The starting design is an antibody Fv whose heavy chain (HC) and light chain (LC) meet a HicB-like antitoxin domain-containing protein. All structures and binding outcomes here come from computation, not measurement. Numbering is sequential along each chain.

Starting design: VH: QVQLVQSGAEVKKPGSSVKVSCKASGGSFRKSSIGWVRQAPGQGLEWVGSVLPILGAANYARKFQGRVTITADKSSNIAYMELTSLRFEDTAVYYCARQPVIAEVSSSGGPSHAFDVWGQGTTVTVSS VL: QSALTQPPSASGSPGQSVTISCTGTYNDIGYGNYVSWYQQHAGKVPKLMIFEDSKRPSGVPDRFSGSKSGNTASLTVSGLQAEDEADYYCSSFVFELQETVFGGGTKLTVL

Target: MKLTWKRKQGLYQSGENLYLGAWIVGSVGWSPTSRSGQNYEVCCHLPGIRDHLPWSDSQDEAKRTLEKAVQHWLSKIDGEAS

The predicted pose of the binder on its target:
């Protein structure tokens, strides 16, 4: 399965959305409000993922954090019985 | 390997509702999104909406917003499309179709933004 | 409403190449969105022929090829055979809206 990044569009939008196939599953972007001194927010929409993913010092690092969380979530789905 | 089997034909009066089912056999919906595409007599294909069962999320074409509800039951592997306030123009064959979203289903970077498996179609006729 | 424009018909003789165009608006095809192509024989369900602009699913012959330039996608059928006679639909997945849009369809006749 392919994870795909697309830049957010629209006036005053920044950052990128992460798609699992046809579906947005999260986003990253710069936030004026820091978390633990870091300004790149990581958001994930997948059920069972904690809202408290660590923020980052760069957008590339934030993207890696979100990709790892989504891939981990996907591995748990493969391990569960129907 | 996965097959989609849809419920039978429906004849409905204007203003009523229809609910079409789509059951996966030979696999499950856990790794897939299910879309609904209709085709009026002599016309082209038209996307109605889609559901991703593992998220419980649905997207609808703007034309159908407010009249359509698309759901899925993961435990039974059945997706549903309900269309309300039926009009004569809703007469069509309604297909369900699969979009793979998890790598095991589409091993070589398969068609995650396209529909690779189609149900047989359900004819819905709206007449007075 | 069809958001994507296809010619209503196309034709060719066996062994020839035929190209079917699919033109969208700026936001449908030219925005980095993914185009797919479907084949539908009369009375049958659609079959996926091309995804992500130019990729073939397993089992689709390599004489079917897809391309995209600007706001126009193209399906080329080379080495045309009688069984290629069918209706062909393009579609685009519009990422920003999470919507799929279809073209109006092209009837391909093999002479």
């Amino acid at each position: 399965m392919k994870l795909t990044w697309k830049r957010k569009q629209g006036l005053y939008q920044s950052g990128e959305n992460l798609y699992l196939g046809a579906w947005i599953v999260g986003s990253v972007g710069w936030s004026p409000t820091s978390r633990s001194g870091q300004n790149y927010e990581v958001c994930c929409h997948l059920p069972g993922i904690r809202d408290h993913l660590p923020w980052s010092d760069s957008q590339d690092e934030a993207k890696r954090t979100l990709e790892k969380a989504v891939q981990h979530w996907l591995s748990k789905i493969d391990g569960e019985a129907s | 390997q996965v097959q989609l089997v849809q419920s039978g034909a429906e004849v409905k009066k204007p203003g009523s509702s229809v609910k079409v089912s789509c059951k996966a056999s030979g696999g499950s919906f856990r790794k897939s999104s299910i879309g609904w595409v209709r085709q009026a007599p002599g016309q082209g294909l038209e996307w109605v909406g889609s559901v991703l069962p593992i998220l419980g999320a649905a997207n609808y074409a703007r034309k159908f917003q407010g009249r359509v509800t698309i759901t899925a039951d993961k435990s039974s592997n059945i997706a549903y499309m309900e269309l309300t306030s039926l009009r004569f123009e809703d007469t069509a064959v309604y297909y369900c179709a699969r979009q793979p979203v998890i790598a095991e289903v589409s091993s070589s970077g398969g068609p995650s933004h396209a529909f690779d498996v189609w149900g047989q179609g359900t004819t819905v006729t709206v007449s007075s | 409403q069809s958001a994507l424009t296809q010619p209503p018909s196309a034709s060719g003789s066996p062994g020839q190449s035929v190209t079917i165009s699919c033109t969208g608006t700026y936001n449908d095809i030219g925005y980095g969105n993914y185009v797919s192509w479907y084949q539908q024989h009369a009375g049958k369900v659609p079959k996926l022929m091309i995804f992500e602009d130019s990729k073939r699913p397993s089992g689709v012959p390599d004489r079917f090829s897809g391309s995209k330039s600007g706001n126009t996608a193209s399906l080329t059928v080379s080495g045309l055979q009688a069984e290629d006679e069918a209706d062909y639909y393009c579609s685009s997945f519009v990422f920003e809206l999470q919507e799929t849009v279809f073209g109006g369809g092209t009837k391909l006749t093999v002479l």

HC Ser33, Ser50, Leu52, Ala57 and Asn59 gather around the target's Trp23, on a strand. HC Ile54 lies against the target's helical Trp73 and Ile77, while HC Arg30 and Lys31 form salt bridges with its Glu80 and Asp78. LC Phe93 rests on target Ala22, LC Phe95 covers Thr4, Lys6 and Tyr19, and LC Tyr31 and Glu96 meet Gln9. This design is the first running best.

Does HC Gly110Ser bring stronger predicted binding than the running best? No, the two are about level, and the replacement is set aside. Neither residue at this CDR-H3 position holds a steady contact with the target, and losing the contact between HC Ala103 and target Met1 has little apparent cost.

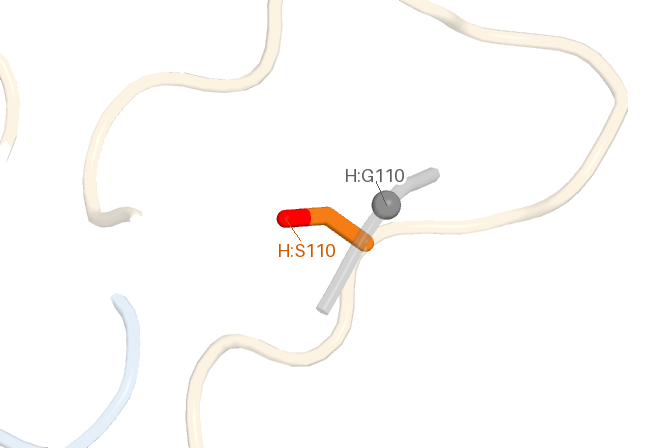
HC Gly110Ser, with no target residue near enough to draw; close-ups show old side chains in gray, new ones in orange and target residues in blue. Here and below, any dashes link polar atoms that lie close in one sampled model; the discussion ignores those that don't recur across predictions.

If only improvements are worth keeping, does HC Pro100His with LC Leu97Ser qualify? It does; predicted binding rises, and this mutant becomes the running best. Neither position engages the target steadily, before or after. Elsewhere, HC Arg30, Leu55 and Val101 gain contacts with target Ile77, Trp73 and Leu20 respectively, suggesting an indirect effect that cannot be assigned to either replacement.

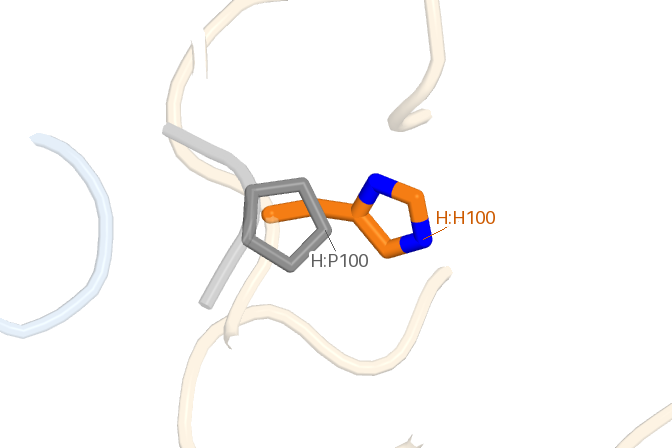
HC Pro100His, with no target residue in range.

Does the mutant with HC Val105Pro, Pro111Asp and His113Gly gain or lose predicted affinity? It gains, and all three carry forward. HC His113 gives up its hydrogen bond to the target's Gly21 backbone, and the glycine only grazes Ala22. HC Asp111 now lies against Gly21 and forms a salt bridge with target Lys2, where proline had no steady contact. HC position 105 stays off the interface. Removing the histidine may make room for the aspartate, though no mutant separates them.

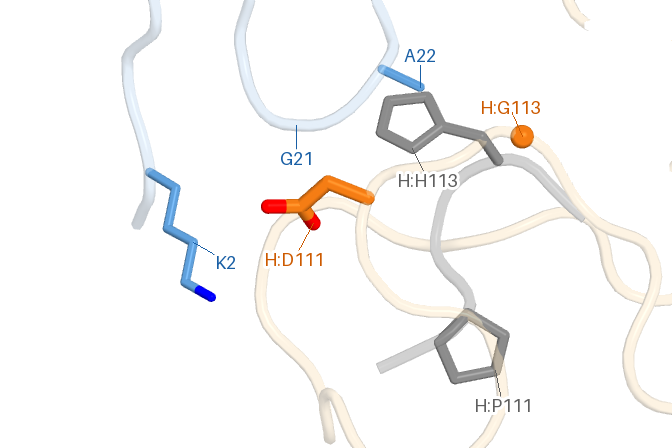
HC His113Gly and Pro111Asp with target Lys2, Gly21 and Ala22, the old binder overlaid on the new pose.

Do HC Ser50Pro, HC Asp111Ser and LC Tyr31Val strengthen modelled binding? No, it weakens, so the running best stands. HC Ser111 keeps the Gly21 contact but has no charge to pair with target Lys2. LC Val31 still meets Gln9 but lacks the tyrosine's hydrogen bonding to the Arg7 and Lys8 backbone. HC Pro50 loses a faint Trp23 contact. Any of these losses could contribute.

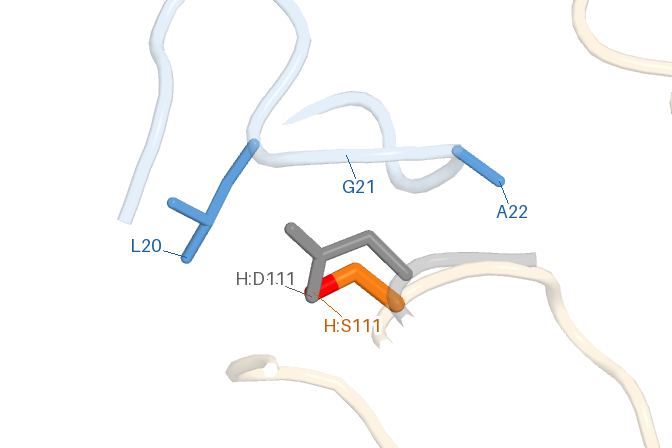
HC Asp111Ser with target Leu20, Gly21 and Ala22, the old binder overlaid on the new pose.

Is the mutant with HC Ser33Gly, HC Gly110Ser and LC Ile29Val worth keeping? Yes, predicted binding improves, making it the running best. HC Ser33 only brushed target Trp23, and none of the new residues contacts the target steadily. HC Ser50, Ile54 and Leu55 pick up contacts with Trp23, Met1 and Leu20 respectively, so the loops may settle better. HC Gly110Ser was neutral alone, which points toward its companions or the changed background.

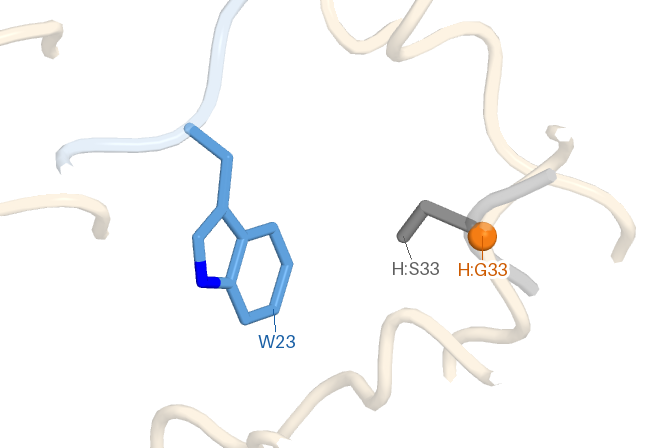
HC Ser33Gly beside target Trp23.

Which way does computed affinity move with HC Ala57Ile, HC Ala58Trp and LC Glu96Leu? It falls, and the mutant is dropped. The pose shifts. In CDR-H2, Ile57 keeps alanine's contact with target Trp23, while Trp58 finds no steady partner. LC Leu96 stays against Gln9 but loses glutamate's Lys8 contact and its hydrogen bonds to Asn17 and the Gln9 backbone. A hydrocarbon side chain plausibly suits this polar patch less well.

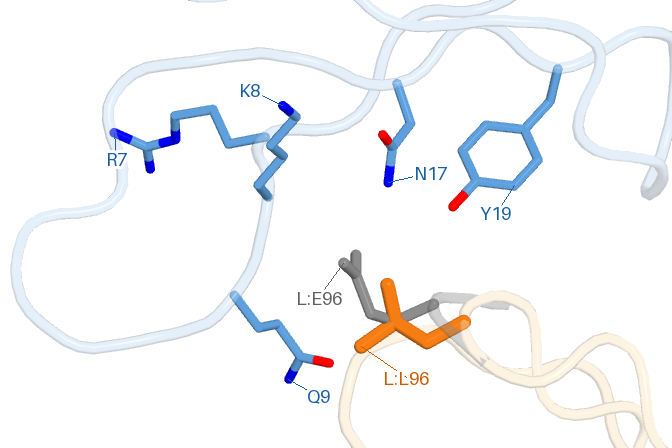
LC Glu96Leu with target Arg7, Lys8, Gln9, Asn17 and Tyr19.

Does HC His100Pro, which restores the starting residue, tighten predicted binding? Yes, and it gives a new running best. Histidine had no steady contact, whereas the proline's backbone hydrogen-bonds to target Trp23. The pose shifts, bringing HC Gln99 against Trp23, HC Ile54 against Trp73, and the HC Asp111 backbone into a hydrogen bond with that of Ala22. Proline's rigid ring may hold CDR-H3 in a useful shape in this background. The earlier gain may therefore have owed more to LC Leu97Ser, though that replacement is never tested alone.

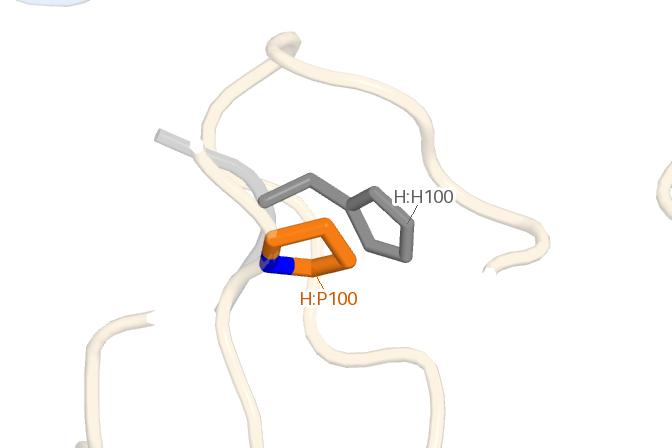
HC His100Pro, the old binder overlaid on the new pose, with no target residue in range.

Do HC Gly56Arg, Glu104Tyr and Ser112Arg together earn a place? They do not; predicted binding drops sharply. HC Arg56 leans on target Pro47 and HC Arg112 on Gly21 and Ala22, all only grazed before. HC Tyr104, like the glutamate, just brushes Ser82. HC Ile54 loses target Ile77. The bulky arginines may crowd these loops, but the contacts do not identify a culprit.

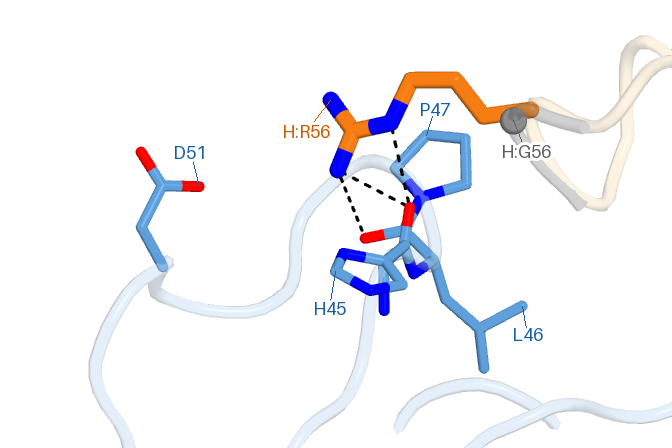
HC Gly56Arg with target His45, Leu46, Pro47 and Asp51.

Is predicted affinity gained or lost with HC Leu55Arg and Ile102Leu? Much is lost, so neither is kept. HC Leu55 nestles among target Trp23, Leu46 and Trp73. Arginine leaves that hydrophobic cluster to lie against Ile24 and hydrogen-bond to its backbone. HC position 102 makes only light contacts either way, so putting a charge in place of the nestled leucine is the likelier cause.

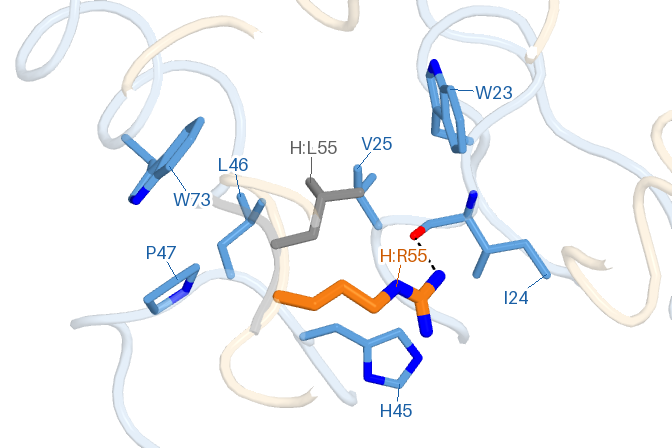
HC Leu55Arg with target Trp23, Ile24, Val25, His45, Leu46, Pro47 and Trp73.

Do HC Gln99Tyr, HC Ile102Trp and LC Phe95Tyr make for stronger computed binding? No, it is far weaker, and the running best stays. HC Tyr99 adds target Ala22 to glutamine's Trp23 contact, HC Trp102 settles against Leu20, and LC Tyr95 keeps phenylalanine's partners. However, LC Tyr34 loses Ala22, LC Phe93 loses Trp23, and HC Asp111 loses its backbone bond to Ala22, although it regains the Lys2 salt bridge. The larger rings may displace useful neighbours.

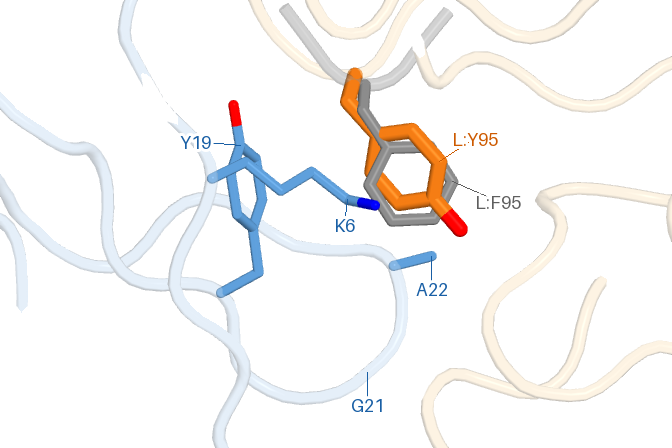
LC Phe95Tyr with target Lys6, Tyr19, Gly21 and Ala22.

Does the pairing of LC Asn27Gly and Phe93Leu make the cut? No, modelled binding falls steeply. LC Asn27 had only a faint contact with target Gln9 to lose. LC Phe93, in CDR-L3, spans Ala22 and Trp23, whereas leucine reaches only Ala22. The pose shifts and HC Asp111 leaves Gly21 and Ala22, suggesting that the ring helps seat the whole site.

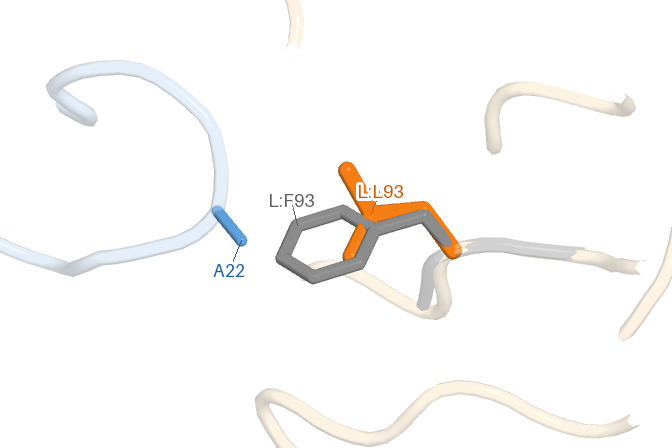
LC Phe93Leu beside target Ala22, the old binder overlaid on the new pose.

Do HC Ile102Pro and LC Phe93Tyr raise or lower predicted affinity? They lower it, and both are discarded. HC Pro102 trades light hydrophobic contacts for a backbone hydrogen bond with target Lys2. LC Tyr93 keeps Ala22 and hydrogen-bonds to its backbone but loses Trp23. An aromatic ring alone may not suffice here, though the proline could share the blame.

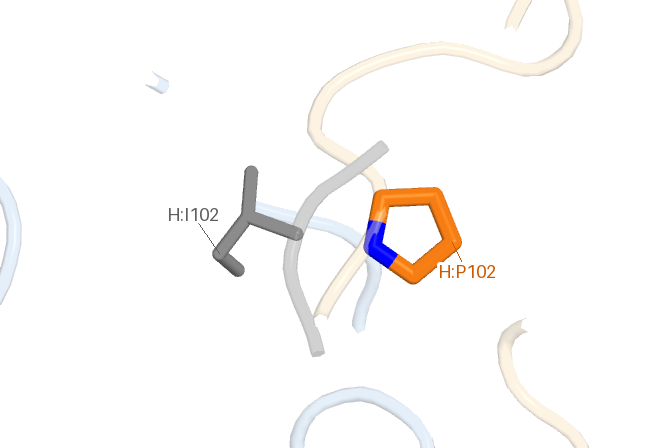
HC Ile102Pro, the old binder overlaid on the new pose, with no target residue in range.

Does LC Val94Ile outdo the running best in predicted binding? No, they are about equal, and valine stays. Neither side chain engages the target steadily, so the extra carbon probably has nothing to work on.

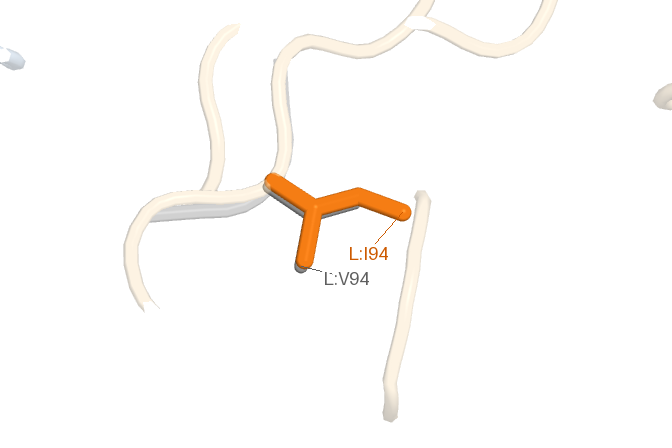
LC Val94Ile, with no target residue in range.

Does LC Phe93Glu merit keeping? It does not; predicted binding is far weaker. Glutamate retains target Ala22 but loses Trp23, while HC Gln99 also loses Trp23 and HC Leu55 loses Leu46. This lone replacement shows that the position matters. Leucine, tyrosine and glutamate all forfeit Trp23, so phenylalanine's particular fit seems to be what counts.

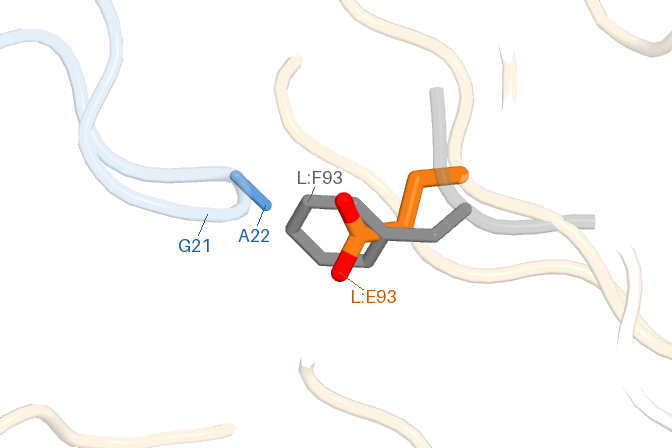
LC Phe93Glu with target Gly21 and Ala22.

Does LC Tyr31Gln gain or lose computed affinity? Neither; it is roughly conserved, and tyrosine stays. The CDR-L1 contact with target Gln9 fades to a light touch, while the HC Ser110 backbone gains a hydrogen bond to Trp23. The ring appears dispensable in this background.

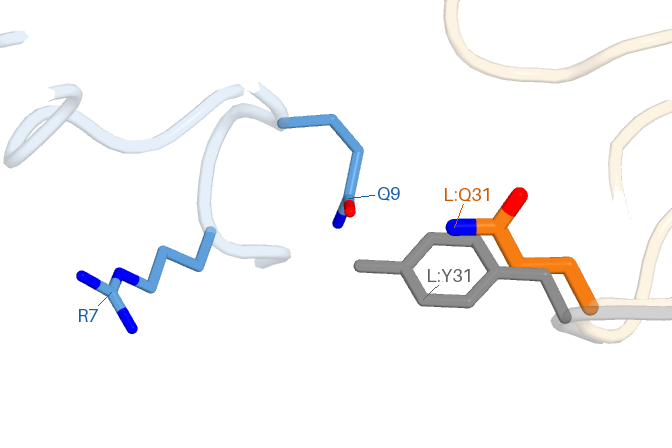
LC Tyr31Gln with target Arg7 and Gln9.

Do HC Leu55Asp, LC Phe95Trp and LC Glu96Gln strengthen predicted binding? No, it weakens greatly, and the mutant is dropped. The modelled complex is too uncertain to read new contacts from. A charge again replaces the leucine among target Trp23, Leu46 and Trp73, a plausible cause, but LC Phe95 against Lys6, Tyr19 and Ala22 and LC Glu96 against Gln9 change too.

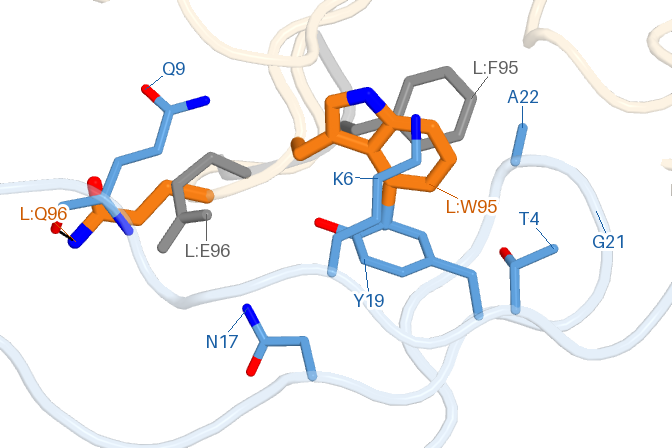
LC Phe95Trp and Glu96Gln with target Thr4, Lys6, Gln9, Asn17, Tyr19, Gly21 and Ala22.

Do HC Arg30His, Asp111Glu and Gly113Arg qualify as an improvement? They do not; expected binding drops markedly. HC His30 rests against target Ala81, without arginine's hydrogen bond to that backbone or its salt bridge with Glu80. HC Glu111 and Arg113 keep their predecessors' contacts, yet HC Gln99 and LC Phe93 both lose Trp23. The lost charge pair and crowding near Trp23 are both possible causes.

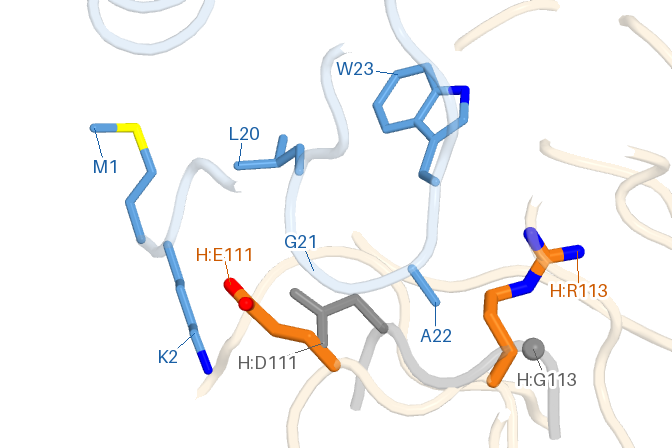
HC Asp111Glu and Gly113Arg with target Met1, Lys2, Leu20, Gly21, Ala22 and Trp23.

The overall best is the mutant produced by HC His100Pro, with a confidently modelled interface and far stronger predicted binding than the start. It carries HC Ser33Gly, Val105Pro, Gly110Ser, Pro111Asp and His113Gly, plus LC Ile29Val and Leu97Ser.

Final design: VH: QVQLVQSGAEVKKPGSSVKVSCKASGGSFRKSGIGWVRQAPGQGLEWVGSVLPILGAANYARKFQGRVTITADKSSNIAYMELTSLRFEDTAVYYCARQPVIAEPSSSGSDSGAFDVWGQGTTVTVSS VL: QSALTQPPSASGSPGQSVTISCTGTYNDVGYGNYVSWYQQHAGKVPKLMIFEDSKRPSGVPDRFSGSKSGNTASLTVSGLQAEDEADYYCSSFVFESQETVFGGGTKLTVL

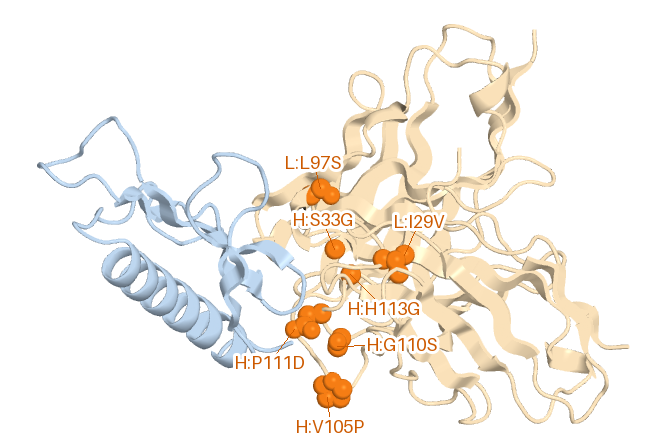
The final complex, with the target in pale blue, the binder in pale orange and side chains that differ from the start as orange spheres.

The predictions favor a binder built around the target's Trp23 and Ala22. The clearest preferences, each tested alone, are phenylalanine at LC 93, spanning both residues, and proline over histidine at HC 100. HC Leu52, Gln99 and Val101 and LC Gln98 complete the surroundings of Trp23, while hydrophobic HC Ile54 and Leu55 extend the interface to Leu46, Trp73 and Ile77.

Evidence from combined replacements favors aspartate at HC 111 against target Gly21 and Ala22, with small residues at HC 112 and 113. It also supports a positive HC Arg30 facing Glu80, LC Phe95 over Lys6 and Tyr19, and a polar LC Glu96 near Gln9. LC 31 and 94 tolerate the single changes tried. The predictions discourage charge at HC 55 or LC 93, extra bulk around Gly21 to Trp23, and new hydrogen bonds bought at the cost of hydrophobic contact with Trp23.